# A nanobody against the bacterial ribonuclease P protein

The starting design was a nanobody that laid its three CDR loops across a strand and neighbouring helices of the protein component of bacterial ribonuclease P. All structures and binding effects described here came from computation, not from experiment.

Target: MNLSKKHNLKTINRKDEIKKILESGKRIYTKYGPIFLYSSNEDKIKKTAILIKKSIGSAVKRNYIKRIFRNLIVNFIINSKSYNRVIFIYNHKNKTGFKELYEELKILNNF

Starting nanobody: DVQLQASGGGSVQAGGSLRLSCVASQNIDRIFQMGWYRQVPGSQRERVALIFPDSPKYAGSVEGRFTISRDNAKNSIYLQMNNLKPEDSAVYYCRALLGGDYWGQGTQVTVSS

Folding the sequences together gives this model.
Amino acid sequence: MNLSKKHNLKTINRKDEIKKILESGKRIYTKYGPIFLYSSNEDKIKKTAILIKKSIGSAVKRNYIKRIFRNLIVNFIINSKSYNRVIFIYNHKNKTGFKELYEELKILNNF
Amino acid sequence: DVQLQASGGGSVQAGGSLRLSCVASQNIDRIFQMGWYRQVPGSQRERVALIFPDSPKYAGSVEGRFTISRDNAKNSIYLQMNNLKPEDSAVYYCRALLGGDYWGQGTQVTVSS
């Protein structure tokens, strides 16, 4: 979906929930880092999180990465029948500059 | 890196059906997103159908007529195309995303009126 999602999903922000999902969720590996899928029985709410260490780069770079991958996982989770929690961990060590990274990740946003 | 092989195109009359296949060189249960795109000469490739681990998404123009599916045992995704129309004529491409942007070679679909 090219358009921003009008109905924002909630964020996973409790440390105990994040830990449980990372320990028990289905892990899918990507070039940029793992995605964890989980079905919580606490509620029916769709929740997402993007985790990026400060060592990845500047706040501007990290925020751009979060926006791109949040759009990606939101497009997945909205229609998922099996999962209501998604965590993406971005840990890709990219030697290129921010401009080149921006162009590479722009392709991912073009749905 | 992922190699993708698309097949199943051909010629049919309007109202007919075709099933496209795309075989991946690696285990697709580890690929977060795959899909089908199509292109007519002189136009950009357009999204037709996507498949995530447990859910599909369709372009509005094909919803109700096309069905995307996956078979992890065969490392394949499929596009079942029913009630085909002349405007569905295009080269169809399969795509895997996340790990780079990987495309298969196209397969031609031609629908005669």
């Amino acid at each position: 979906m090219n358009l921003s999602k009008k109905h924002n999903l909630k964020t996973i922000n409790r440390k105990d929930e994040i830990k449980k999902i990372l320990e028990s969720g289905k892990r899918i590996y990507t070039k940029y880092g793992p995605i964890f899928l989980y079905s919580s029985n606490e509620d029916k709410i769709k929740k997402t999180a993007i985790l990026i260490k400060k060592s990845i780069g500047s706040a501007v770079k990290r925020n751009y990465i979060k926006r791109i991958f949040r759009n990606l996982i939101v497009n997945f989770i909205i229609n998922s029948k099996s999962y209501n929690r998604v965590i993406f961990i971005y840990n890709h060590k990219n030697k290129t500059g921010f401009k080149e990274l921006y162009e590479e990740l722009k392709i991912l946003n073009n749905f | 890196d992922v190699q993708l092989q698309a097949s199943g195109g051909g010629s049919v009359q309007a109202g007919g059906s075709l099933r496209l296949s795309c075989v991946a060189s690696q285990n697709i249960d580890r690929i977060f997103q795959m899909g089908w795109y199509r292109q007519v000469p002189g136009s950009q490739r357009e999204r037709v159908a996507l498949i995530f681990p447990d859910s599909p998404k369709y372009a509005g123009s094909v919803e109700g007529r096309f069905t995307i599916s996956r078979d992890n045992a065969k490392n394949s995704i499929y596009l079942q195309m029913n009630n085909l129309k002349p405007e569905d004529s295009a080269v169809y491409y399969c795509r895997a995303l996340l790990g780079g942007d990987y495309w298969g070679q196209g397969t031609q679909v031609t629908v005669s009126s």

Residues are numbered sequentially along each chain, not by an antibody scheme. Target residues are labelled as such, and all others belong to the nanobody.

In CDR1, F32 sat in a hydrophobic patch formed by target I28, I35, L72 and F76, while R30 hydrogen-bonded to the backbone of target R27. CDR2 covered target N75, F76 and the loop that follows. CDR3 leaned on target L108, and framework R47 joined L50 against target F111. Each mutant was made from, and compared with, the best design so far, called the template.

## The hydrophobic patch

F52K with L98A was predicted to be very harmful. F52 had rested on target N75 and F76, and CDR3's L98 on target T30, Y32, L72 and L108. The mutant had no reliable pose, so its contacts could not be read. Adding charge while trimming a leucine may have cost too much nonpolar contact.

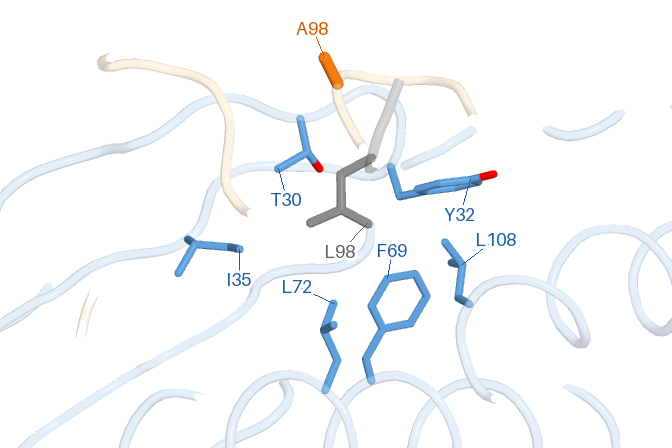
L98A overlaid on the template's pose near target T30, Y32, L72 and L108, with the old side chain gray, the new one orange and target residues blue. Throughout, dashed lines are the polar contacts of just the one model drawn; the description keeps to bonds found in a majority of the models.

With S55G and L97S, the modelled interaction got much weaker. S55 had lain against target N79, and L97 against target L108. Both replacements were smaller, and serine is a poor partner for leucine, which may be why no clear pose emerged.

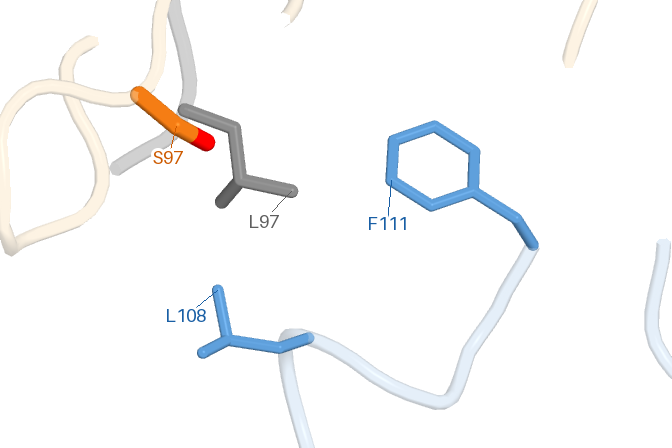
L97S overlaid on the template's pose, with target L108 and F111.

The R30I and L98I mutant was far less likely to bind, by the model, and could not be placed with confidence. Isoleucine cannot make arginine's side-chain hydrogen bond to the target R27 backbone. At 98 it kept leucine's greasiness but branched closer to the main chain, possibly changing the fit.

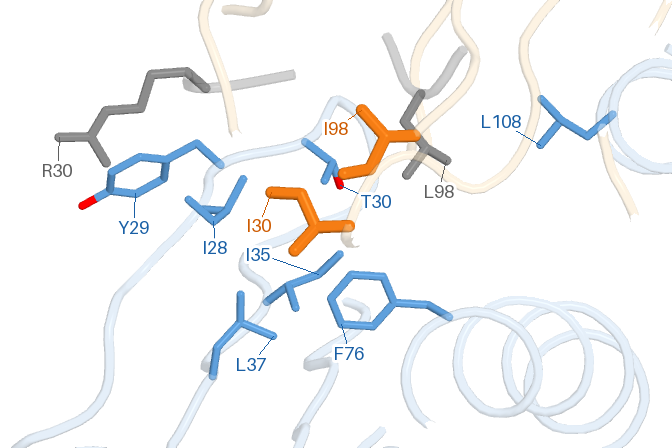
L98I and R30I among target I28, Y29, T30 and L108.

Predicted binding fell sharply with F32Y and R95N, leaving the pose uncertain. R95 in CDR3 had only grazed target I107, whereas F32 was lodged in the patch. Burying a hydroxyl there could be costly, although the pairing prevented blaming tyrosine alone.

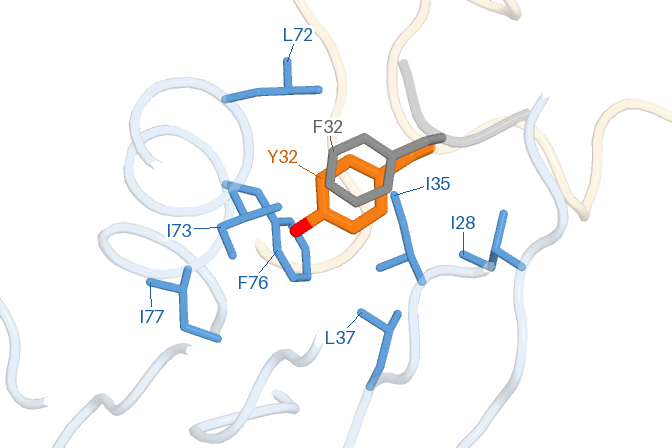
F32Y overlaid on the template's pose, amid target I28, I35, L72 and F76.

## CDR2 and the target's C-terminus

L50F plus D54P was expected to give a much weaker binder. D54 had hydrogen-bonded to target S80 and S82 and to the backbone of target K81 and S82. Proline cannot do this, and phenylalanine may have crowded the spot where L50 met target F111. No dependable pose was available to check either idea.

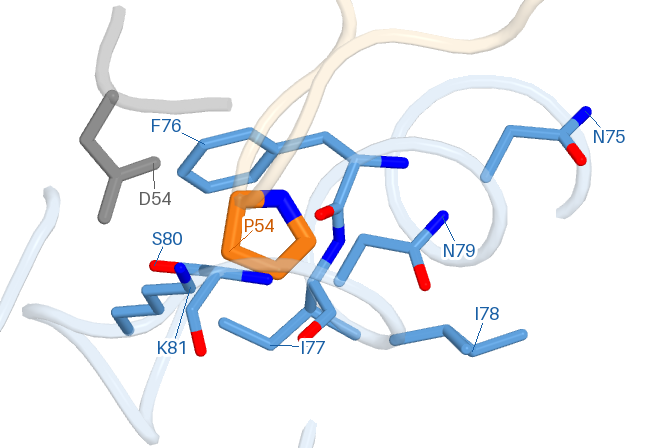
D54P overlaid on the template's pose, beside target N79, S80 and K81.

Combining L50H with F52M also made the modelled interaction far weaker, with no settled placement. Histidine offered target F111 a more polar partner than leucine, and methionine replaced the flat ring against target F76 with a flexible chain. Either could have loosened the fit.

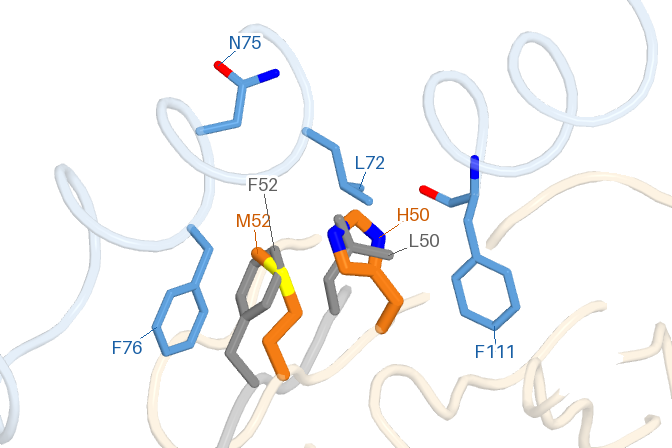
F52M and L50H near target N75, F76 and F111.

L50D and K57S together were predicted to be strongly harmful, and the binding mode became unclear. K57 had merely brushed target N75, so the likelier cause was a carboxylate where leucine had covered target F111.

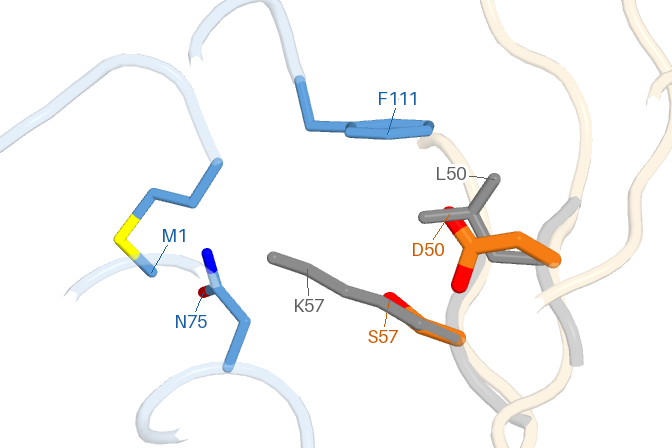
K57S and L50D overlaid on the template's pose, with target N75 and F111.

## The rim of the interface

For R30W with G100L, predicted binding was much weaker. The arginine that bonded to the target R27 backbone was gone, and bulk was added where CDR3's G100 had skimmed target K31. Without a trustworthy pose, the two effects could not be separated.

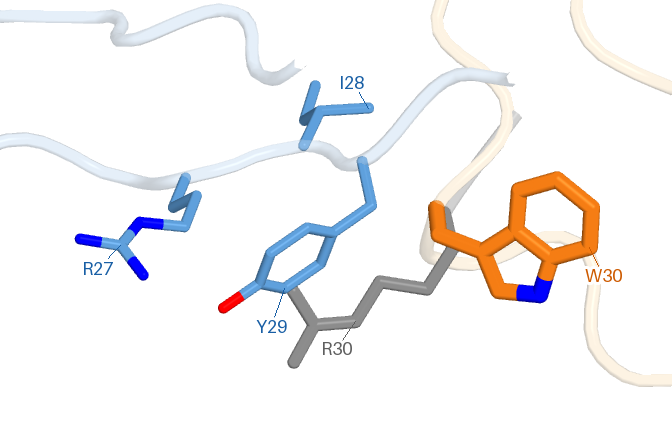
R30W overlaid on the template's pose, along target R27, I28 and Y29.

R30P paired with R95F left the nanobody far less likely to bind, by the model, and without a definite position. Proline removed both the arginine side chain and the backbone NH, a plausible handicap beside a target strand. The other substitution altered only a glancing contact with target I107.

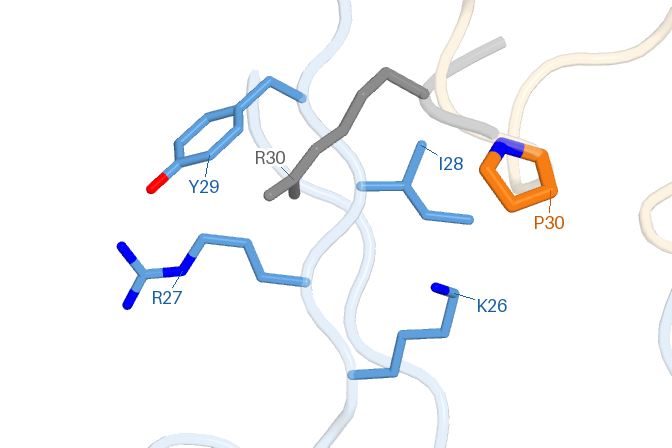
R30P overlaid on the template's pose, along target K26 to Y29.

The mutant carrying Q33Y and S55R was expected to be a far weaker binder. Q33 had lightly touched target L72, and S55 had met target N79. Larger side chains may not have fitted, and arginine added positive charge near a lysine-rich protein, but no firm pose supported either explanation.

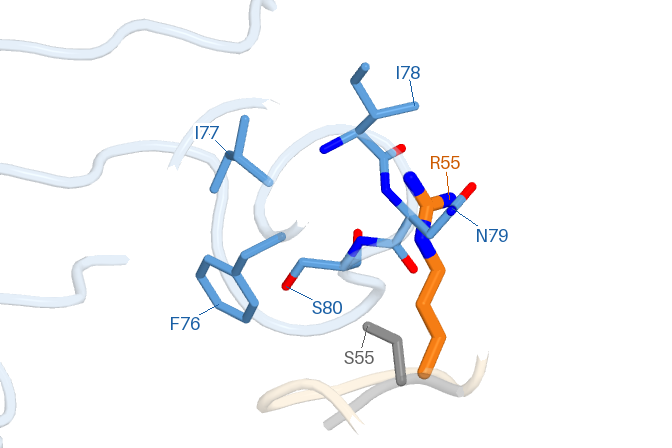
S55R overlaid on the template's pose, near target F76, N79 and S80.

P53K with L97I greatly weakened the modelled interaction and yielded no convincing complex. P53 had nestled against target L37 and F76, an unwelcoming place for a charge. The substitution facing target L108 was chemically milder, though not necessarily innocent.

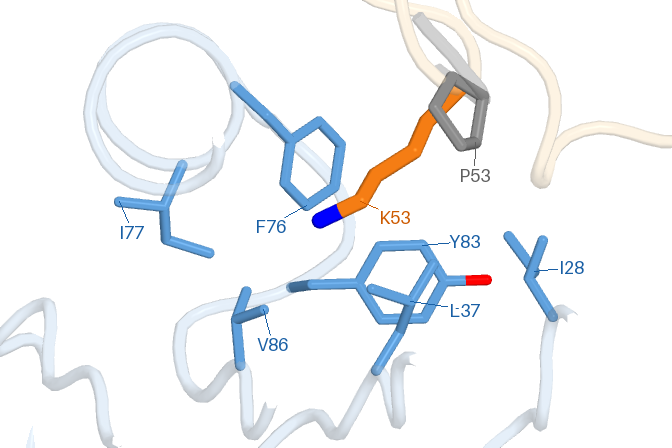
P53K overlaid on the template's pose, among target I28, L37 and F76.

R95D and D101I were jointly predicted to be very harmful, again with an unresolved pose. Both old residues had been only marginally in touch with target I107, so the contacts did not explain the result. The starting design was still the template.

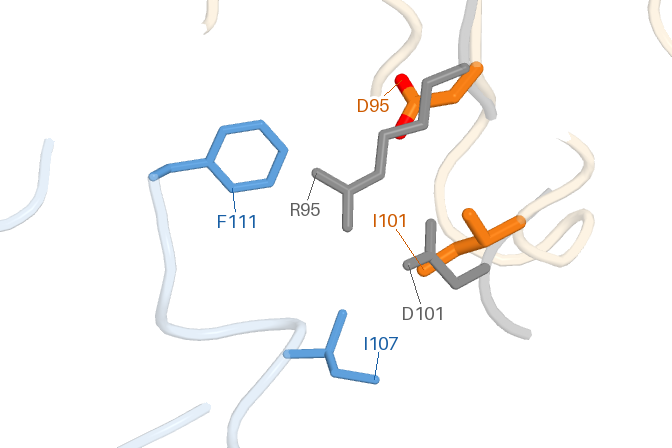
D101I and R95D overlaid on the template's pose, with target I107 and F111.

## The target's strand and the F76 region

L98G with G99R was predicted to be helpful, and this mutant became the template. Position 98 gave up leucine's packing but formed a backbone-to-backbone hydrogen bond with target K31. R99 lay against target Y29, where glycine had only grazed target K31. In CDR1, R30 and F32 both gained main-chain hydrogen bonds to target Y29, and R30 also packed on it, while S55 lost its packing on target N79. The loops appeared to have settled along the strand, suggesting that backbone pairing could outweigh a lost hydrophobic side chain.

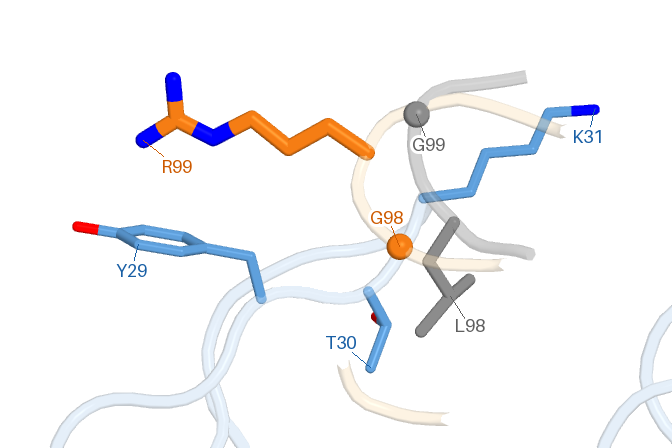
L98G and G99R beside target Y29, T30 and K31, with the old nanobody overlaid on the new pose.

Adding P53V and S55Q made predicted binding stronger, and both were carried forward. Proline had by then been touching target I28, L37 and F76, whereas valine kept only F76. Glutamine, longer than serine, packed on target F76 and N79 and hydrogen-bonded to the target F76 backbone. That reach may have compensated for F52 losing its packing on target F76, and L97 on target L108.

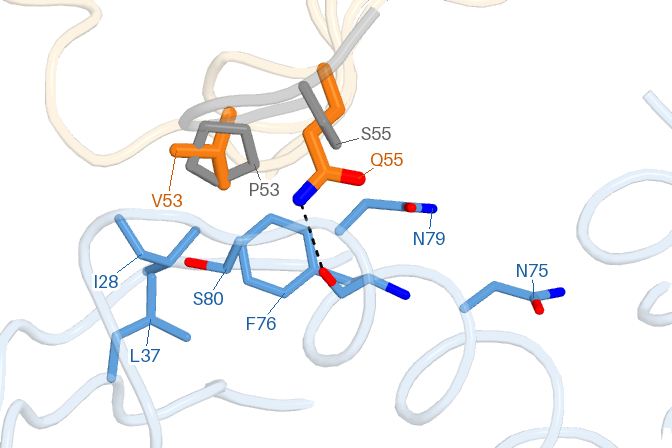
P53V and S55Q near target I28, L37, F76 and N79.

On this template, D54W with L97Y was expected to be a much weaker binder. D54 no longer had a steady target contact, and L97 just skimmed target Y29 and K31. No credible pose was found, and lost contacts could not account for the drop.

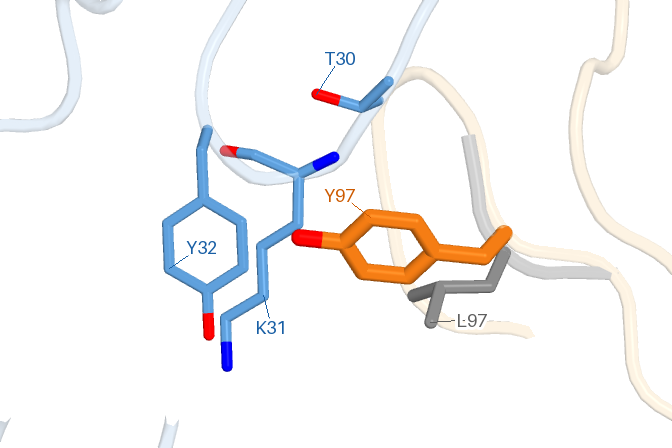
L97Y overlaid on the template's pose, near target T30, K31 and Y32.

F52Q and G98T made the nanobody more likely to bind, by the model, and gave the next template. F52 had been only brushing target F76, and glutamine similarly brushed target L72 and L108. T98 kept the main-chain bond to target K31 and added a hydrogen bond to the target Y29 backbone, a job suited to its short, hydroxyl-bearing side chain. R30 also gained packing on target R27, and F32 on target L108. Threonine offered the clearer explanation, but it was not tested alone.

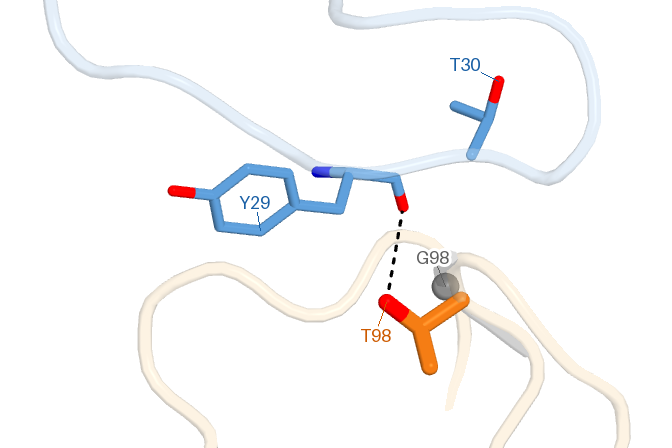
G98T beside target Y29 and T30.

## Position 97 and the surrounding loops

The modelled interaction got far weaker with V53D and L97D, and no pose could be trusted. V53 was by then resting on target I28 and F76, while L97 lightly touched target Y29 and L108. Both aspartates probably brought charge to nonpolar surfaces.

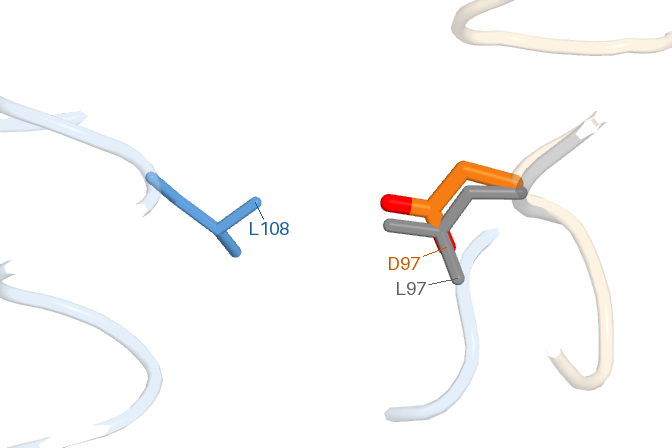
L97D overlaid on the template's pose, with target L108.

P56T with L97Y was predicted to be harmless, with about the same binding, so the template stayed. Neither residue at CDR2 position 56 held a steady contact. Y97 packed on target T30, K31 and L108 and hydrogen-bonded to target E104, yet these additions brought no net gain.

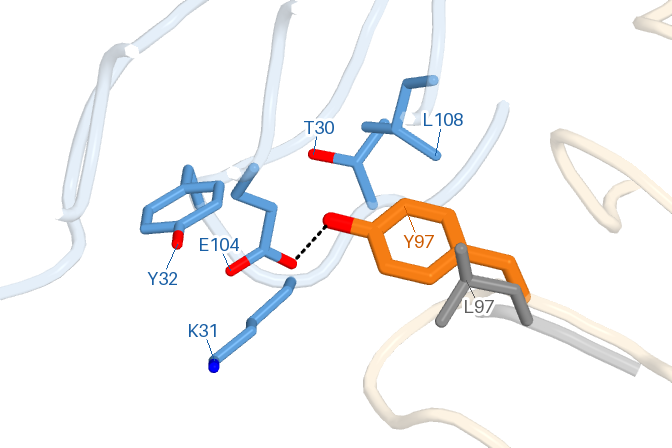
L97Y among target T30, K31, E104 and L108.

When I31S accompanied L97Y, predicted binding was far weaker and the pose was lost. CDR1's I31 had only grazed target I28 and Y29. Since the same template had tolerated Y97 alongside T56, suspicion fell on the serine. Isoleucine may have supported the loop between R30 and F32.

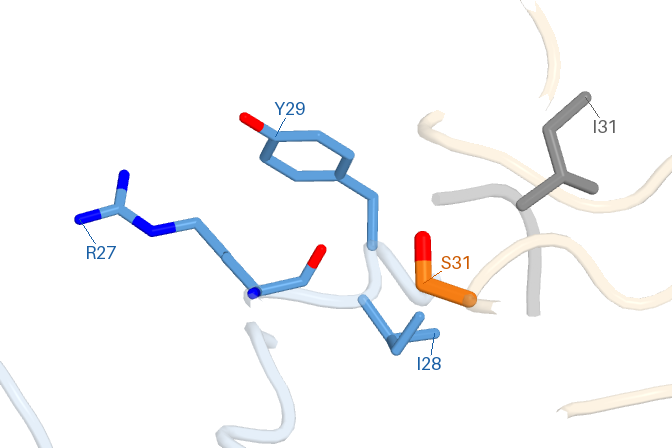
I31S overlaid on the template's pose, along target R27, I28 and Y29.

## The whole interface

The best design carried F52Q, P53V, S55Q, L98T and G99R. It had a confidently modelled interface and was expected to be a far stronger binder than the start.

Final nanobody: DVQLQASGGGSVQAGGSLRLSCVASQNIDRIFQMGWYRQVPGSQRERVALIQVDQPKYAGSVEGRFTISRDNAKNSIYLQMNNLKPEDSAVYYCRALTRGDYWGQGTQVTVSS

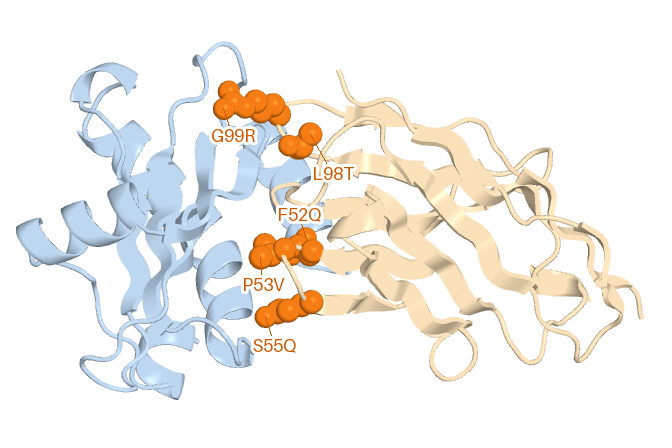
The final complex, with the target pale blue, the nanobody pale orange and side chains that differ from the start as orange spheres.

The predictions favored a binder that paired with the target's backbone from R27 to K31. R30 and F32 did this from CDR1, and a small hydrogen-bonding residue, T98, did so from CDR3. The long side chains of R30 and R99 lay on target Y29, and D29 formed a salt bridge with target K26.

Beside that strand, the favored design placed phenylalanine at 32 against target I28, I35, L72 and L108. A compact nonpolar residue at 53 and a neutral, polar glutamine at 55 covered target F76. L50 and the long chains of R47 and K57 covered target F111, with R47 also bonding to the target I107 backbone.

Because substitutions came in pairs, the warnings are tentative. The predictions disfavored mutants that put charge at 50 or 53, serine or aspartate at 97, or a hydroxyl on F32, as well as those that replaced R30 or shrank I31.